# Side-chain changes in a minibinder against a clan AA aspartic protease

Target, a clan AA aspartic protease from the TACK group: MGHVEVEVGVGDLEGGKIMRTKALVDTGATLTIIPEDLANKLGLKRVGEKVKVVTASGFEELELSHALIEIGSKRRITPVLISNKIDRVIIGVVTLEAMQLRVNPVTEKLEEFTALFY

Starting binder, 91 residues: EEDFEEAVRYIRAGNDRRADRAFKRHLRGTFPAITREFGVKDLDEARNNFIAAYNVVKLLIKRNGGFRSEEEAFRYYDALLRASLRVLAKQ

Structure prediction before any mutation:
Amino acid sequence: MGHVEVEVGVGDLEGGKIMRTKALVDTGATLTIIPEDLANKLGLKRVGEKVKVVTASGFEELELSHALIEIGSKRRITPVLISNKIDRVIIGVVTLEAMQLRVNPVTEKLEEFTALFY
Amino acid sequence: EEDFEEAVRYIRAGNDRRADRAFKRHLRGTFPAITREFGVKDLDEARNNFIAAYNVVKLLIKRNGGFRSEEEAFRYYDALLRASLRVLAKQ
Repeated sequence: MGHVEVEVGVGDLEGGKIMRTKALVDTGATLTIIPEDLANKLGLKRVGEKVKVVTASGFEELELSHALIEIGSKRRITPVLISNKIDRVIIGVVTLEAMQLRVNPVTEKLEEFTALFY
Repeated sequence: EEDFEEAVRYIRAGNDRRADRAFKRHLRGTFPAITREFGVKDLDEARNNFIAAYNVVKLLIKRNGGFRSEEEAFRYYDALLRASLRVLAKQ
């Protein structure tokens, strides 16, 4: 499966400063991961918890935070992790579900879907 | 509160259909008061934010081991929902 790219806005919880960047969508990642430099520019608050994630080099503990994520016209606050080992935003499935988006497996593009029927 | 915690219990048991039904009762029971509290004008988007906060909690339970208790899951949901509605109310 190829990598899906999408332009996103990333902001703090007040929504006052939103920085736009290109992100990679990774359906294997549960939580969205933000580069530390971007998180610092936005002033994202660390919750004081760390989450273990599996990386190519083993396990890493990454700081938990929350960020405003904008894709298209939709804005949602979602949990994110902060890493000093990536240079691009990686969008995980929690953010996609919060925004009612999924990767279409045929076109390899993001599409809207119905989140809750009951 | 109780309906939301019931939803969490069903998520942990793998019964998404009953979890979603319990959440819908919670949504119906809390939506008018909470949207009035924040003064939200776009009620359709407010409902989407309720659903989004629920979906975040559901996925955290399924993928990350979740929360120590149903009460902790509710407190997280409620905080996330209220932060999201505050942003919406500013638009």

In the starting model, binder helix 3 lay across the target's helical residues V93, V94, E97 and A98. Helix 4 met the target's strand residues H66, L68 and I77, while helix 2 reached its tail, L116 to Y118. All structures were computed, and each reported effect rests on a predicted interface rather than a measurement.

Each design was made from, and compared with, the best so far, called the incumbent.

## 1. V56H/S84W

With V56H/S84W, the binder ranked far below the incumbent in predicted binding. V56 had rested against target P79 and V94, and S84 had grazed target I77. The variant could not be placed reliably. Either larger side chain may have crowded the interface, and both were dropped.

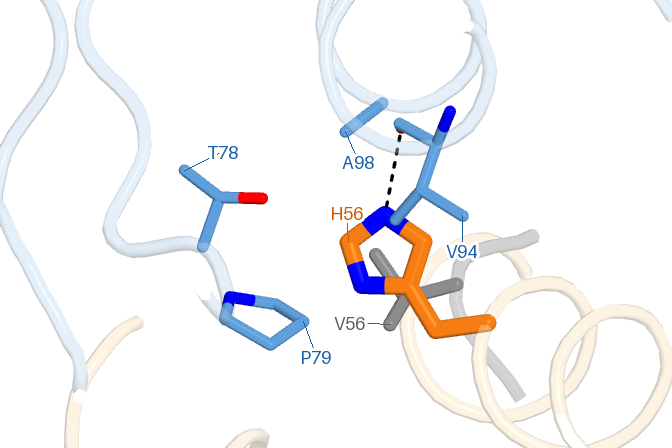
V56H near target T78, P79, V94 and A98, with the old side chain gray, the new orange and target residues blue. Here and below, any dashes link polar atoms that lie close in one sampled model; some don't hold up in repeat predictions, and the text doesn't count them.

## 2. R17M

The R17M variant was no different from the incumbent in predicted binding. Neither side chain at this helix 2 position made lasting contact with the target, so the charge probably contributed little. R17 stayed.

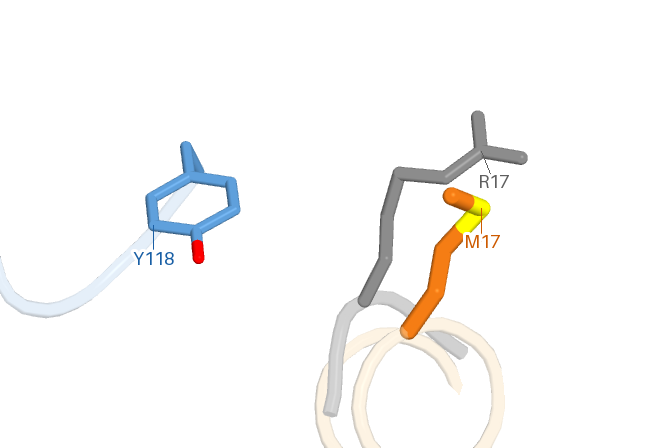
R17M and target Y118.

## 3. L60F/R63K

When L60F/R63K was introduced, predicted binding declined. In helix 3, L60 had only brushed the target, whereas F60 pressed against target L31, L64 and P79. R63 had lain against target T30 and V93, but K63 hardly reached T30, and binder L59 lost target E97. The ring may have shifted the helix, although neither mutation was tested alone. Both were discarded.

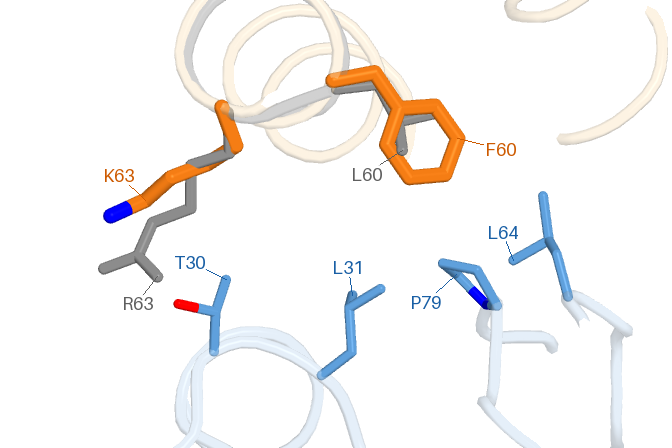
L60F/R63K with target T30, L31, L64 and P79, the old binder laid onto the new pose.

## 4. L80I

Introducing L80I gave steady binding in the model. Leucine in helix 4 had packed against target I77, while isoleucine, which branches nearer the backbone, only skimmed target H66 and I77. Lighter contact seemed tolerable, but L80 was retained.

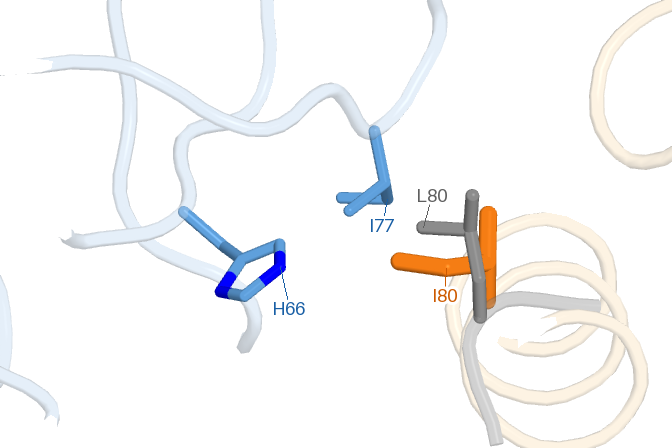
L80I beside target H66 and I77.

## 5. R21Y

The R21Y variant was predicted to bind about as well. Neither arginine nor tyrosine engaged the target consistently from this part of helix 2, so the ring apparently had nothing to cover. R21 remained.

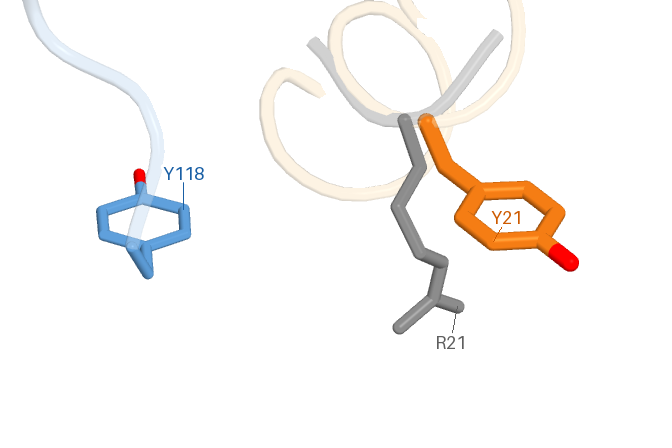
R21Y and target Y118.

## 6. Y76S

With Y76S, the binder fell far below the incumbent in predicted binding. The helix 4 tyrosine had both packed against target H66 and hydrogen-bonded to it. The variant had no dependable pose, probably because serine, despite its hydroxyl, was too short for either job. Y76 stayed.

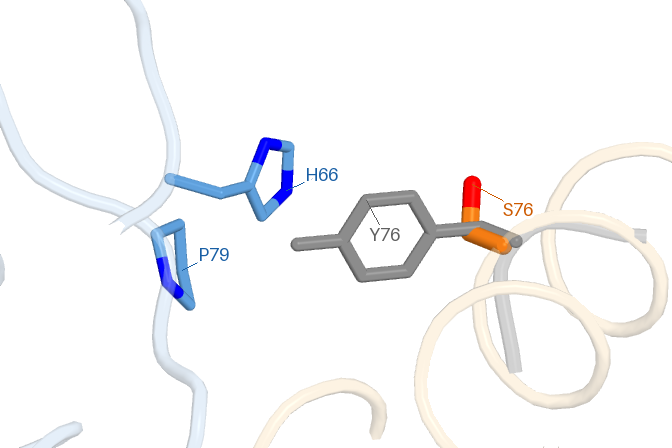
Y76S with target H66 and P79, the variant laid onto the earlier pose.

## 7. A52V

The A52V variant was computed to be a far weaker binder. Both residues met target A98 from helix 3, so the contacts alone did not explain the loss. Valine's extra methyl groups may have demanded too much room between the helices. It was rejected.

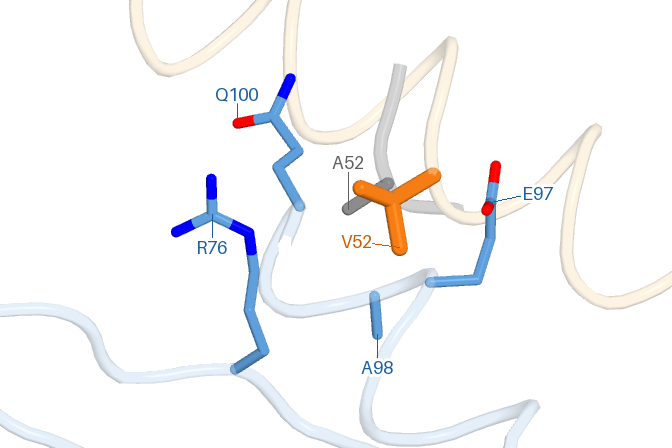
A52V near target R76, E97, A98 and Q100.

## 8. V56T

When V56T was introduced, predicted binding improved. Threonine has nearly valine's shape, with a hydroxyl replacing one methyl, and it preserved helix 3's packing against target P79 and V94. No new contact accounted for the gain. This design became the incumbent.

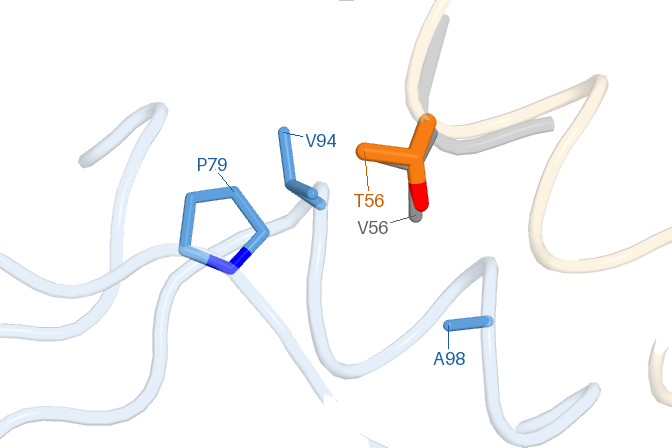
V56T with target P79, V94 and A98.

## 9. A52G

Introducing A52G gave tighter predicted binding. Alanine had sat against target A98, whereas glycine only grazed target E97, A98 and Q100. Binder N55 now packed against target E97 and hydrogen-bonded to its backbone, and binder A83 reached target I77, although contacts with target F117 were lost.

Glycine usually costs helix stability, but its advantage over alanine, and alanine's over valine, suggested that less bulk let helix 3 settle closer. A52G was carried forward with V56T.

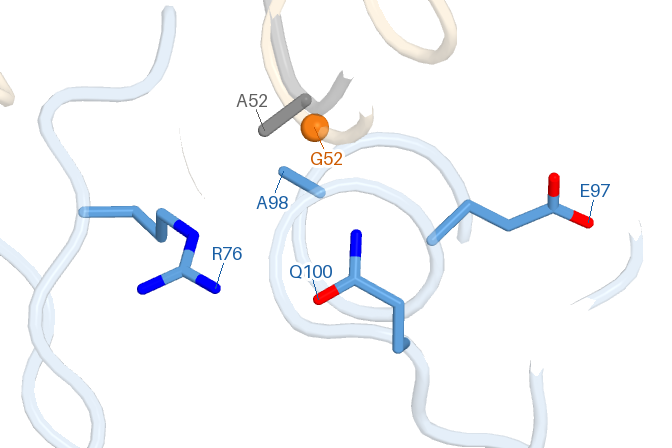
A52G near target R76, E97, A98 and Q100.

## 10. R63H

The R63H variant was expected to bind about as well. Histidine kept arginine's contact with target T30 but not with V93, which binder L59 also lost. Covering that valine thus appeared dispensable here. R63 stayed.

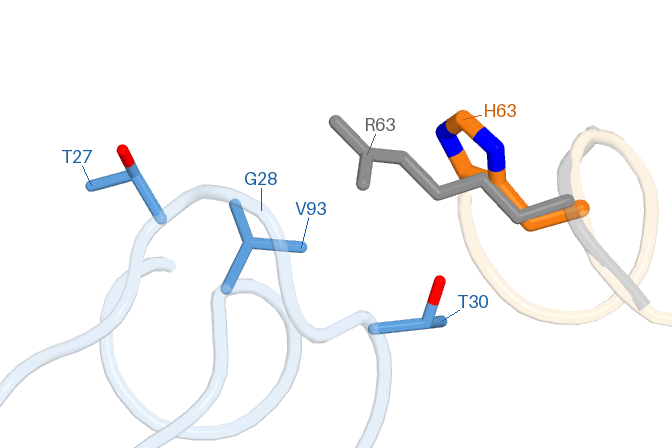
R63H with target T27, G28, T30 and V93.

## 11. R47K/L59M

With R47K/L59M, the binder ranked alongside the incumbent in predicted binding. In helix 3, methionine covered target V93, V94 and E97 as leucine had, consistent with their similar size and nonpolar character. K47 gave up only arginine's glancing contact with target F117. Neither mutation was kept.

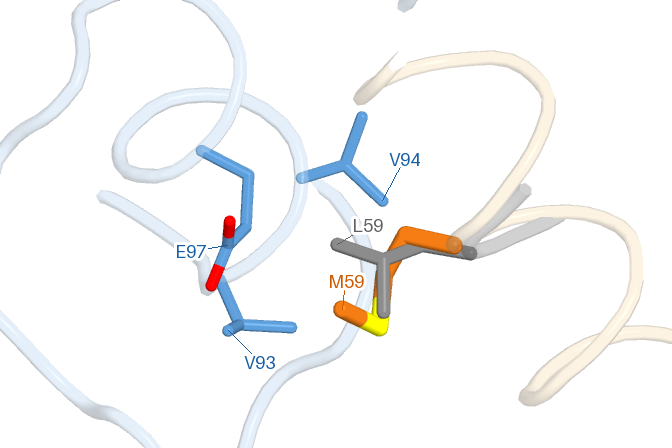
L59M against target V93, V94 and E97.

## 12. F23W/K90T

The F23W/K90T variant matched the incumbent in modelled binding. In helix 2, F23 had packed against target L116, which the larger tryptophan scarcely met. In helix 4, threonine lost K90's salt bridge and backbone hydrogen bond to target E14. Such polar pairs compete with water and may have contributed little. Both mutations were set aside.

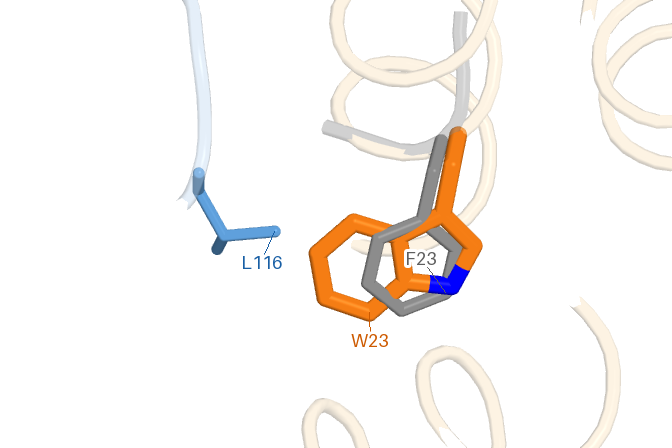
F23W beside target L116.

## 13. K24W

When K24W was introduced, predicted binding held steady. The helix 2 lysine had lain along target L116 and F117, while the rigid indole only brushed F117. A new salt bridge from binder E45 to target K74 may have compensated. K24 remained.

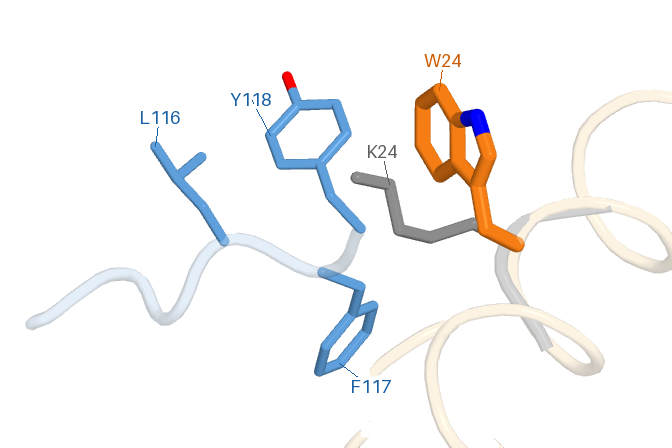
K24W near target L116, F117 and Y118.

## 14. N55K

Introducing N55K left computed binding about level. Asparagine's packing and backbone hydrogen bond with target E97 gave way to faint contacts with target E97 and L116. Lysine formed no salt bridge with that glutamate, although binder E45 again paired with target K74. The mutation was not adopted.

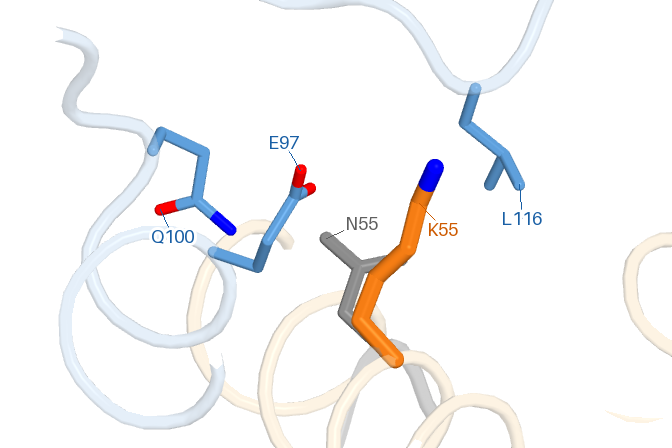
N55K with target E97, Q100 and L116.

## 15. N55F/N64L

The N55F/N64L variant was predicted to bind better. F55 gave up the hydrogen bond but packed against target E97, F113, A115 and L116. Farther along helix 3, N64 had grazed target T30 and V51, whereas leucine settled against target T30 and L31. Binder I51 also gained target A115.

Burying more nonpolar surface plausibly explained the improvement, though neither mutation could be credited alone. Both joined the incumbent.

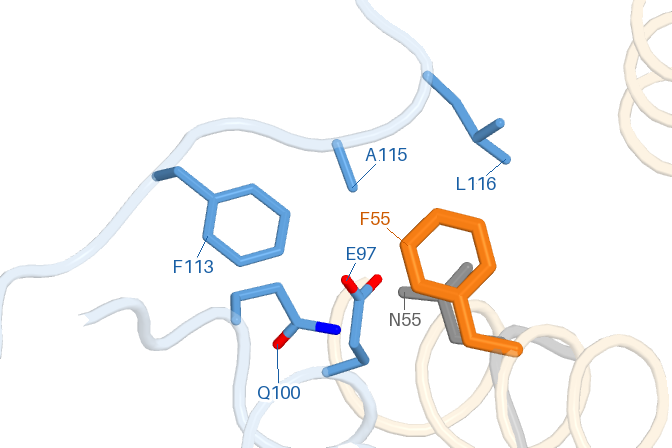
N55F among target E97, Q100, F113, A115 and L116.

## 16. T56V

With T56V, the binder ranked level with the incumbent in predicted binding. Valine kept threonine's contacts with target P79 and V94 and added A98. Threonine's earlier advantage therefore seemed to depend on the surrounding residues, which had since changed. T56 stayed.

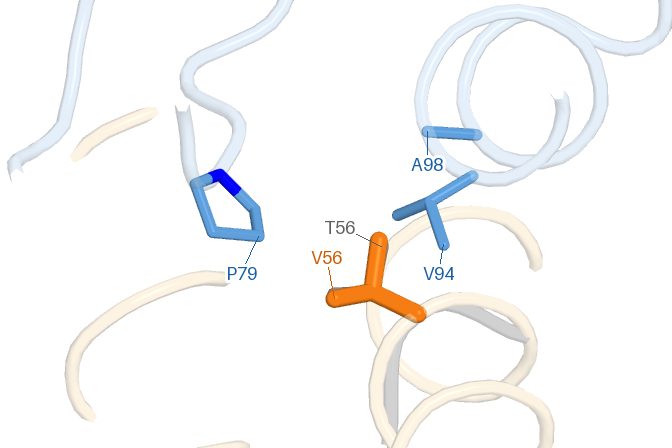
T56V with target P79, V94 and A98.

## 17. N49I

The N49I variant was comparable to the incumbent in computed binding. Both residues leaned on target R76 from helix 3, suggesting that this contact did not need an amide. N49 was retained.

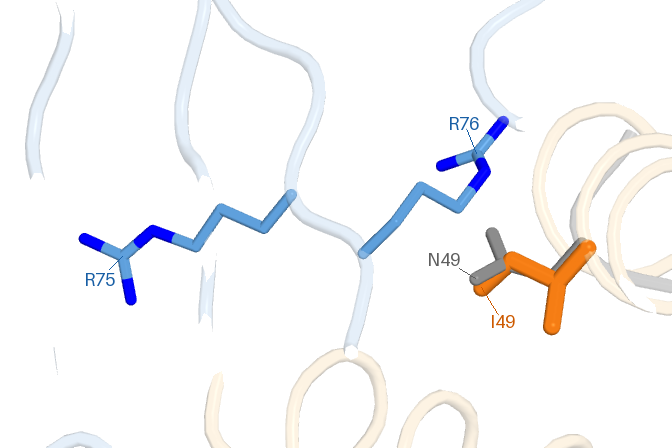
N49I beside target R75 and R76.

## 18. S84N

When S84N was introduced, modelled binding held steady. Both small polar residues hydrogen-bonded from helix 4 to the backbone of target I77. Asparagine also packed against I77, but binder A83 ceased to, perhaps an even trade. S84 remained.

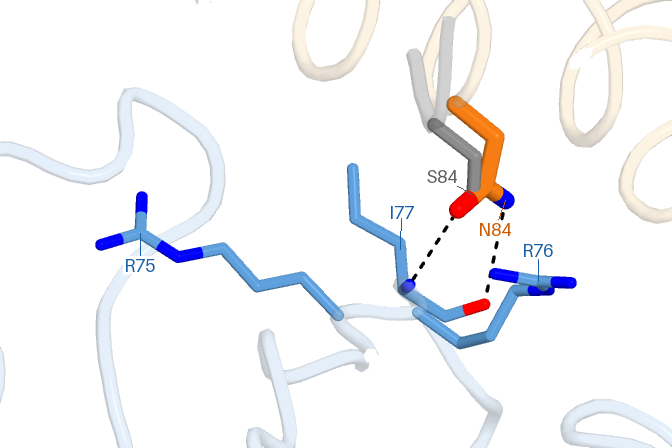
S84N with target R75, R76 and I77.

## 19. D20E

Introducing D20E left predicted binding much the same. The longer acid in helix 2 met target F117 instead of L116, apparently exchanging one modest tail contact for another. D20 stayed.

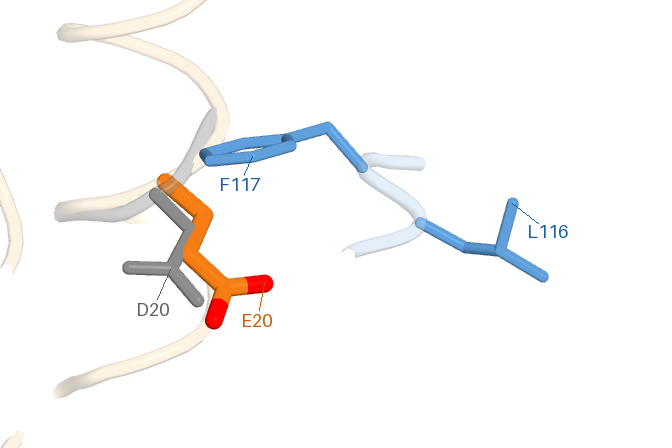
D20E near target L116 and F117.

## The best design and what the target favors

Design 15, carrying A52G/N55F/V56T/N64L, was the best overall. It had a confidently modelled interface and ranked far above the start in predicted binding.

Final sequence: EEDFEEAVRYIRAGNDRRADRAFKRHLRGTFPAITREFGVKDLDEARNNFIGAYFTVKLLIKRLGGFRSEEEAFRYYDALLRASLRVLAKQ

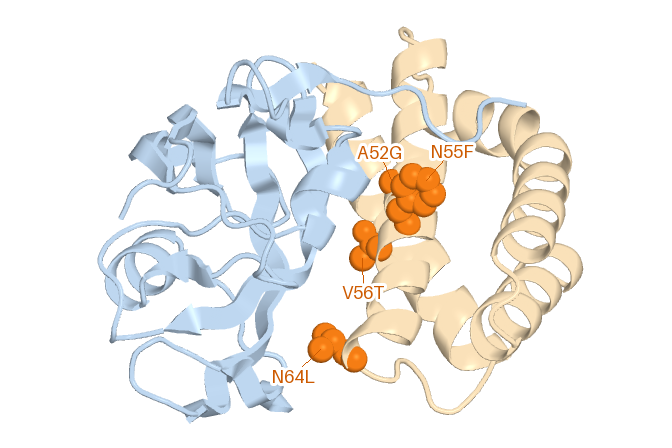
The final complex, with the target pale blue, the binder pale orange and side chains that differ from the start as orange spheres.

The predictions favored an interface carried by binder helices 3 and 4. In helix 3, they preferred glycine at 52, opposite target A98, and a compact threonine or valine at 56, against target P79 and V94. Phenylalanine at 55 and leucine at 64 were favored as a pair, extending nonpolar packing onto the target's loops. In helix 4, they supported tyrosine at 76 against target H66 and accepted serine or asparagine at 84 for bonding to the target's backbone. Helix 2 tolerated every mutation tried, without benefit.

The predictions argued against added bulk at binder position 52, against shrinking Y76 to serine, and against the pairs V56H/S84W and L60F/R63K. Overall, they favored small side chains where the two proteins' helices met, and larger nonpolar ones where target loops lay within reach of positions 55 and 64.